Target, an ANTAR domain-containing protein from Xanthomonas arboricola: MRVLLVNDTEKPIGELRQALTCAGYAAVGAGVAAYVVDGLALARLAPIVQVALARFAQESNMRKRLDDVQQALQDRKLSDRAKGLLMEKRGLSEADAYAALRQQAMKQGVKLAEVARRIVAMAELLG

Starting binder, a nanobody: DVQLQASGGGSVQAGGSLRLSCVASQNIDDFWSMGWYRQVPGSQRERVALIGPKSAKYAGSVEGRFTISRDNAKNSIYLQMNNLKPEDSAVYYCRADTFYDYWGQGTQVTVSS

Co-folded model of the target and the binder:
Amino acid sequence: MRVLLVNDTEKPIGELRQALTCAGYAAVGAGVAAYVVDGLALARLAPIVQVALARFAQESNMRKRLDDVQQALQDRKLSDRAKGLLMEKRGLSEADAYAALRQQAMKQGVKLAEVARRIVAMAELLG
Amino acid sequence: DVQLQASGGGSVQAGGSLRLSCVASQNIDDFWSMGWYRQVPGSQRERVALIGPKSAKYAGSVEGRFTISRDNAKNSIYLQMNNLKPEDSAVYYCRADTFYDYWGQGTQVTVSS
């Protein structure tokens, strides 16, 4: 099923086109004219668009949540590795290794994972 | 640059006590931890005690006899050494841990039989 998109403003037709494609419609642009394709009346376009936009928003939210979880996992792995290096190389207890990471993050105004990255990088550079 | 001044060493009979002091040239809250190490000639330095904001740790050979403490107001750490044994004789060094390692010059402890 094809849906002809007509937009006399530049407002976000790209997002609408993508949403219609995700919903299984072939979005076809024809400049300034609107056509009904395969018997689809213009009055039925609004509900189709609303469903397509809702599904696109849902998929976008799920992808963002997955990306956030993956980033948190990587940050945790990096912090654990830096903690291990402080415990092994400096003899710190686990509690004091975490305190050192937090203290350094506060002092430098950066995330704990960034301090962890710097410590791991320093250890790799020194061999 | 950080400077560490260790003091309080000396000679004592076995069973006696000594208290070592280490004064830092800056606020010790800026360090991740501080500690005491000791070394006899011909050996590597060994960790004796370590103190951070959350905990203190000790070598097994000194646990129960030595106590490490810190006084942030004086930028200092201390090592109270009780029931000293001849095998505790060594040069004792203060160390501060950050991204960089800082060491004091050491203070001699000698325990006679």

The site is mostly helical, spanning the target's Leu86 to Met122, with a loop at Gly91 to Ser93. It mixes charged side chains (Arg90, Asp96, Lys107) with nonpolar ones (Leu86, Leu92, Ile119, Met122). Numbering is sequential along each chain, not by an antibody scheme.

No experiment stands behind these structures or binding outcomes; all are predictions. Each variant is compared with the reference, the best design so far. Mutations are always in the binder, and the contact partners named are the target's.

## Variant 1

Proline 53 goes to phenylalanine, lysine 57 to glutamine, threonine 98 to tyrosine and phenylalanine 99 to tryptophan. In CDR2, Pro53 grazes Asp96, while Lys57 meets Gly91 and Ser93. In CDR3, Thr98 and Phe99 make backbone hydrogen bonds to Arg90, and Phe99 rests against Gln104, Ile119 and Met122.

The binder ends up binding better in the prediction, and this becomes the reference. Phe53 covers Ala99, Ala100 and Gln103, Tyr98 hydrogen-bonds to Gln104, and Trp99 also reaches Arg118. Gln57 keeps the bond to Gly91's backbone. Larger rings probably bury more surface, though no mutation is isolated.

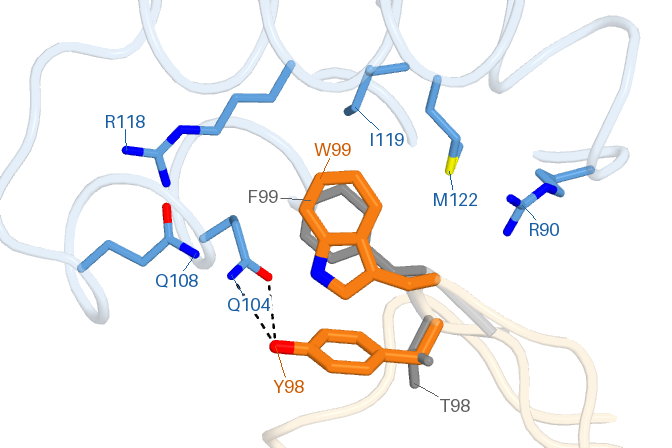
Phenylalanine 99 to tryptophan and threonine 98 to tyrosine near Arg90, Gln104 and Met122, with old side chains gray, new ones orange and target residues blue. Dashes in these pictures mark polar contacts in a single prediction; the discussion ignores those that don't recur across predictions.

## Variant 2

Serine 55 goes to tyrosine, glutamine 57 to isoleucine, aspartate 97 to tyrosine and tryptophan 99 to aspartate. Ser55 hydrogen-bonds to Ser93 and Asp96, and Gln57 to Gly91. Asp97 forms a salt bridge with Arg90, and Trp99 covers Ile119 and Met122.

In a word, I'd call the prediction worse, and by far. No reliable placement emerges. Losing the salt bridge or putting charge against nonpolar surface could each be responsible.

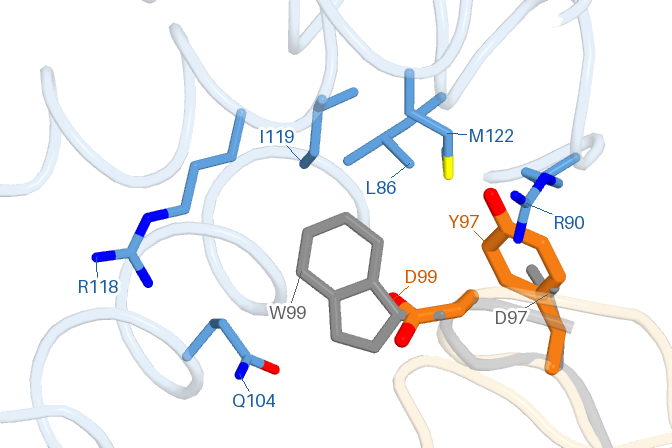
Tryptophan 99 to aspartate and aspartate 97 to tyrosine, laid onto the reference pose near Arg90, Ile119 and Met122.

## Variant 3

Serine 33 goes to leucine and tryptophan 99 to histidine. Ser33, in CDR1, only brushes Leu92, while Trp99 lies against Gln104, Arg118, Ile119 and Met122.

The predicted grip loosens sharply, leaving the binder's position uncertain. Histidine may be too small and polar for that patch, or leucine may crowd the target's loop.

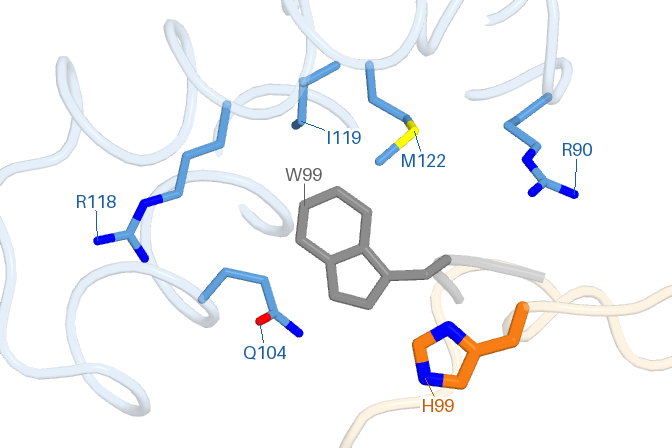
Tryptophan 99 to histidine, with Arg118, Ile119 and Met122.

## Variant 4

Aspartate 97 goes to histidine and tyrosine 98 to phenylalanine. Asp97 pairs with Arg90, and Tyr98 hydrogen-bonds to Gln104.

I'd call this a heavy loser for predicted binding, with no dependable complex. Both rings could still offer surface, so the missing negative charge or hydroxyl is a plausible cause.

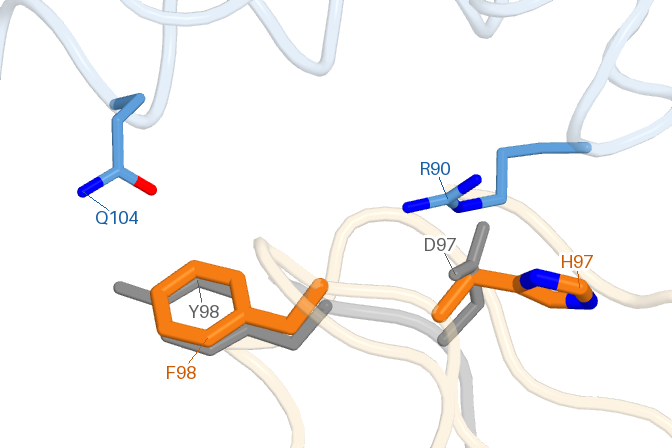
Tyrosine 98 to phenylalanine and aspartate 97 to histidine, with Arg90 and Gln104.

## Variant 5

Aspartate 97 goes to tryptophan and tryptophan 99 to valine. The old residues contact Arg90 and, for Trp99, the patch around Ile119.

With this pair, the binder is expected to bind far worse, and its placement is unresolved. Tryptophan cannot form a salt bridge, and valine is probably too short to span the patch.

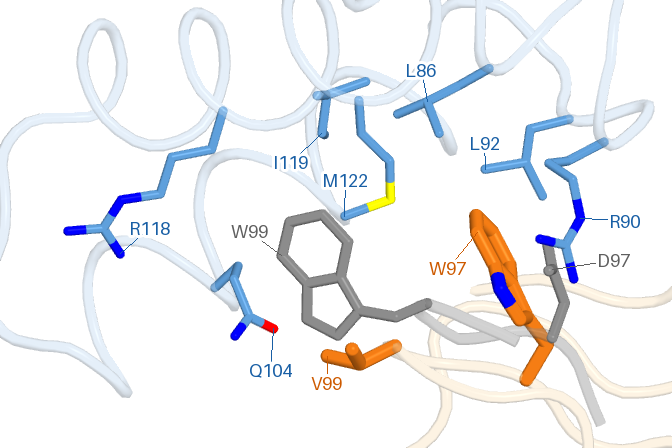
Tryptophan 99 to valine and aspartate 97 to tryptophan, with Arg90, Ile119 and Met122.

## Variant 6

Aspartate 29 goes to phenylalanine, phenylalanine 53 to aspartate, serine 55 to alanine and tyrosine 98 to leucine. Asp29 skims Gln103, and Phe53 covers Ala99 and Ala100. Ser55 bonds to Ser93 and Asp96, and Tyr98 to Gln104.

My summary of the prediction is much worse. No trustworthy arrangement appears, perhaps because hydrogen-bonding hydroxyls vanish and a negative charge arrives near the target's Asp96.

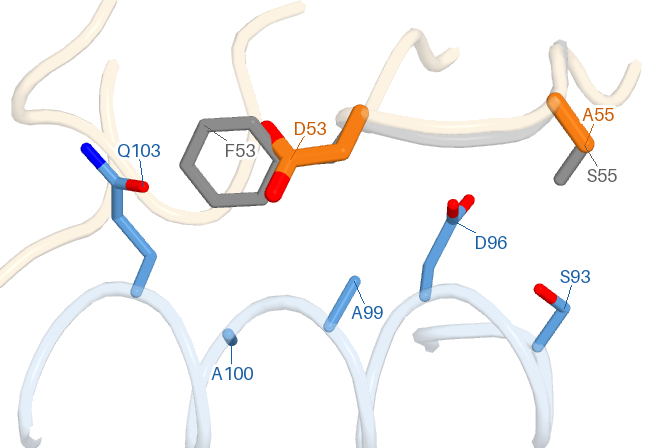
Phenylalanine 53 to aspartate and serine 55 to alanine, laid onto the reference pose near Ser93, Asp96 and Ala100.

## Variant 7

In CDR1, aspartate 29 goes to threonine and aspartate 30 to serine. Asp29 lightly meets Gln103, and Asp30 forms a salt bridge with Lys107.

The modelled grip neither tightens nor loosens appreciably, so the reference stays. Thr29 makes a backbone hydrogen bond to Gln103, while Ser30 only grazes Lys107. That salt bridge seems dispensable, or its loss is offset.

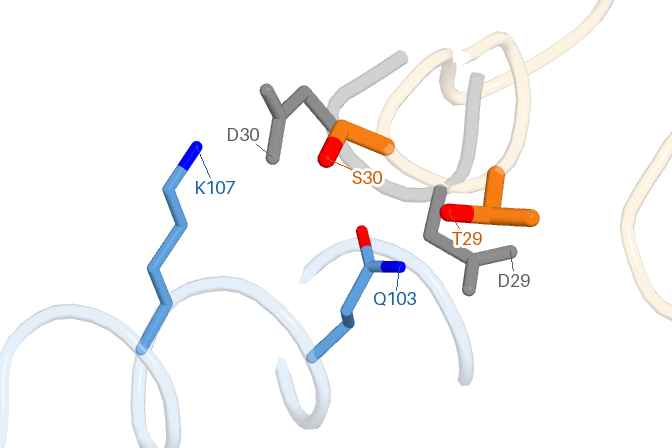
Aspartate 30 to serine and aspartate 29 to threonine, with Gln103 and Lys107.

## Variant 8

Glutamine 57 goes back to lysine and tryptophan 99 to phenylalanine. Gln57 bonds to Gly91, and Trp99 spans Gln104 to Met122.

I'd call this a loser for predicted binding. Lys57 keeps the Gly91 bond and adds Ser93, but Phe99 lacks the Gln104 contact. The binder's Trp32 and Arg47 also lose hydrogen bonds, although its Asp101 regains a salt bridge with Arg90. The smaller ring may fit less well, but lysine could share the blame.

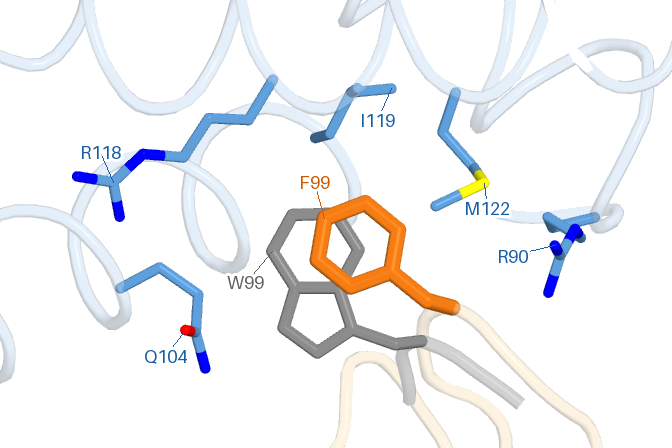
Tryptophan 99 to phenylalanine, with Gln104, Arg118, Ile119 and Met122.

## Variant 9

Aspartate 29 goes to glutamine and aspartate 30 to asparagine, replacing the residues beside Gln103 and Lys107.

As for these amides, the binder is predicted to bind about as well as before, and they are not kept. Gln29 bonds through backbone to Gln103, and Asn30 hydrogen-bonds to Lys107. Neutral polar residues apparently suffice here.

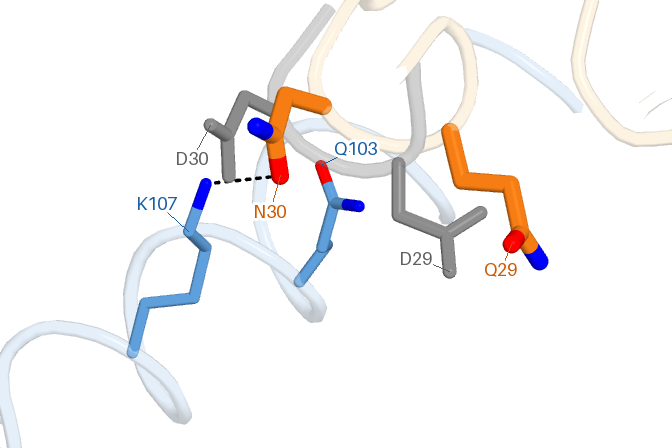
Aspartate 30 to asparagine and aspartate 29 to glutamine, with Gln103 and Lys107.

## Variant 10

Phenylalanine 31 goes to leucine and lysine 54 to valine. Phe31 has no lasting target contact. Lys54 lies against Ala95 and Ala99, with a backbone bond to Asp96.

The computed outcome, in a word, is better, and both mutations enter the reference. Val54 keeps the backbone bond and nestles against Ala95 and Asp96. A compact, uncharged side chain may suit this surface, since the starting lysine sits near the target's positive Arg102. Leu31 makes no steady contact but could act indirectly.

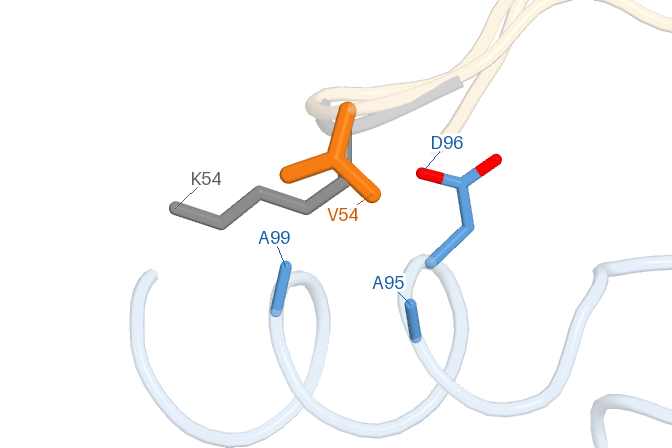
Lysine 54 to valine, with Ala95, Asp96 and Ala99.

## Variant 11

Glycine 52 goes to arginine and valine 54 to tyrosine. Gly52 just reaches Asp96, and Val54 sits against Ala95 and Asp96.

The predicted grip loosens greatly, with no convincing fit. Arginine might in principle pair with Asp96, but this much bulk probably prevents CDR2 from approaching closely.

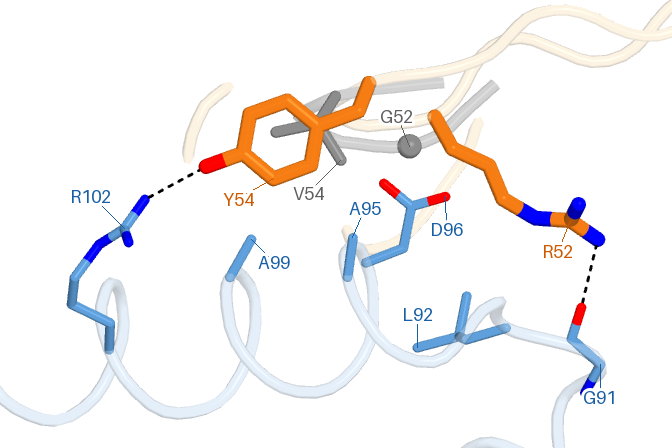
Valine 54 to tyrosine and glycine 52 to arginine, with Ala95, Asp96 and Arg102.

## Variant 12

Serine 33 goes to phenylalanine and tyrosine 98 to glutamate. Ser33 brushes Leu92, and Tyr98 now hydrogen-bonds to both Gln104 and Lys107.

I'd call this a big loser for modelled binding, and the complex is ill defined. Phenylalanine may crowd Leu92, or glutamate may be a poor substitute for the ring despite the nearby positive charge.

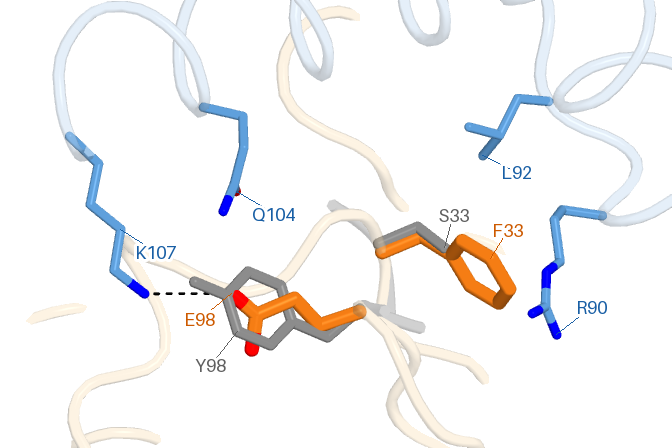
Tyrosine 98 to glutamate and serine 33 to phenylalanine, with Leu92, Gln104 and Lys107.

## Variant 13

Serine 55 goes to threonine and aspartate 101 to proline. Ser55 bonds to Ser93 and Asp96, while Asp101 has no steady partner in the reference.

The binder ends up with better predicted binding, and both mutations carry forward. Thr55 preserves the hydrogen bonds, Pro101 grazes Arg90, and the binder's Ser33 settles against Leu92. These small contact changes explain little; both new residues might stiffen their loops.

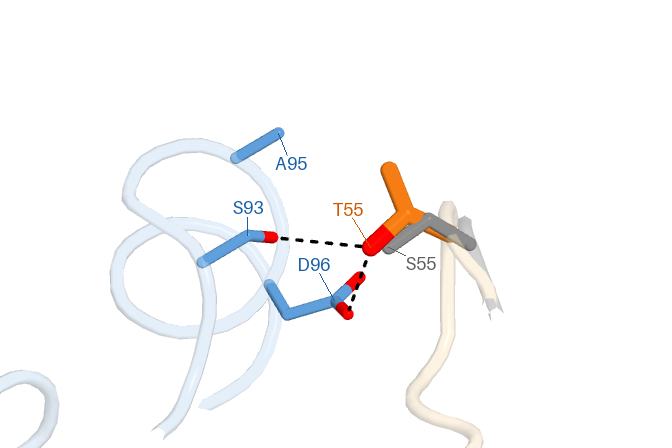
Serine 55 to threonine, with Ser93, Ala95 and Asp96.

## Variant 14

Glycine 52 goes to alanine and valine 54 to proline. Gly52 skims Asp96, and Val54 touches Ala95 and bonds through backbone to Asp96.

I'd sum up this prediction as far worse, with no credible binding geometry. Proline has no backbone NH to donate, and even alanine may disturb a turn that needs glycine.

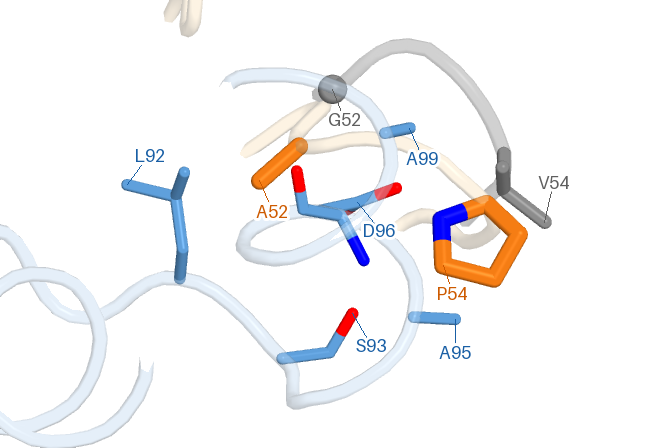
Valine 54 to proline and glycine 52 to alanine, laid onto the reference pose near Ala95 and Asp96.

## Variant 15

Serine 33 goes to glycine and tyrosine 100 to leucine. Ser33 rests against Leu92, and Tyr100 against Met122.

The computed grip stays about the same, as does the reference. Gly33 only brushes Leu92, and Leu100 lightly meets Arg90, Met122 and Leu126. Neither original contact appears essential.

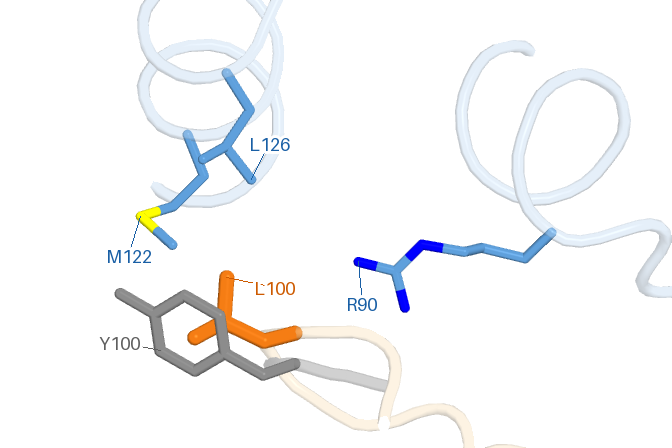
Tyrosine 100 to leucine, with Arg90, Met122 and Leu126.

## Variant 16

Leucine 50 goes to isoleucine and proline 101 to valine. Leu50 leans on Leu92, and Pro101 grazes Arg90.

I'd call this roughly neutral for predicted binding, and it is not kept. Ile50 shifts to Gly91, and Val101 lies against Arg90. Similar nonpolar side chains seem interchangeable here.

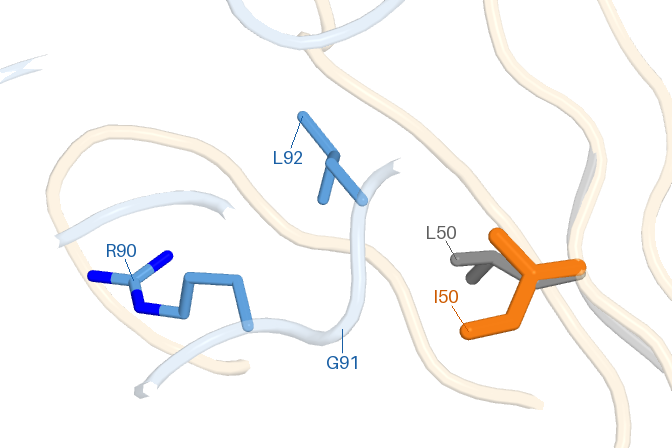
Leucine 50 to isoleucine, with Arg90, Gly91 and Leu92.

## What the predictions favor

The best design is variant 13, which includes the mutations of variants 1 and 10: DVQLQASGGGSVQAGGSLRLSCVASQNIDDLWSMGWYRQVPGSQRERVALIGFVTAQYAGSVEGRFTISRDNAKNSIYLQMNNLKPEDSAVYYCRADYWYPYWGQGTQVTVSS

It is predicted to bind far better than the start, with moderate confidence in the interface.

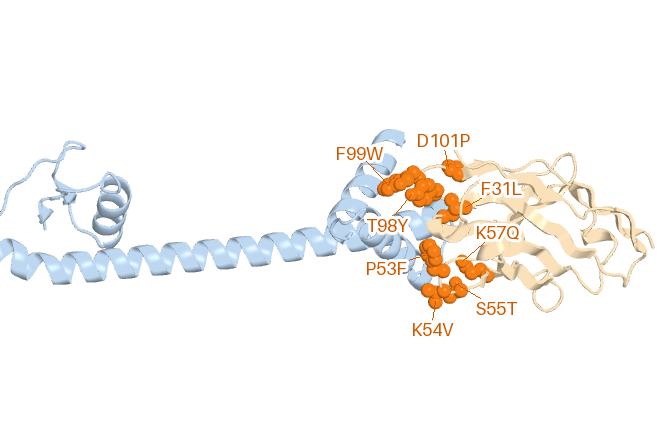
The final complex, with the target pale blue, the binder pale orange and side chains that differ from the start as orange spheres.

Because mutations came in groups, these preferences are inferences. In the binder's CDR3, the predictions favor Asp97 opposite the target's Arg90, Tyr98 bonding to Gln104, and Trp99 across Ile119 and Met122. In CDR2, they favor glycine at 52, a ring at 53 over the target's alanines, compact valine at 54, and a small hydroxyl at 55 for Ser93 and Asp96. The binder's Gln57 and Arg47 bond to the target's Gly91 backbone, and its Trp32, never mutated, covers Leu86, Ala100 and Ile119.

Binder positions 29, 30, 50, 100 and 101 tolerate modest changes. The predictions argue against bulk at 33 or 52, tyrosine or proline at 54, losing the charge at 97, and smaller or charged replacements for the rings at 53, 98 and 99.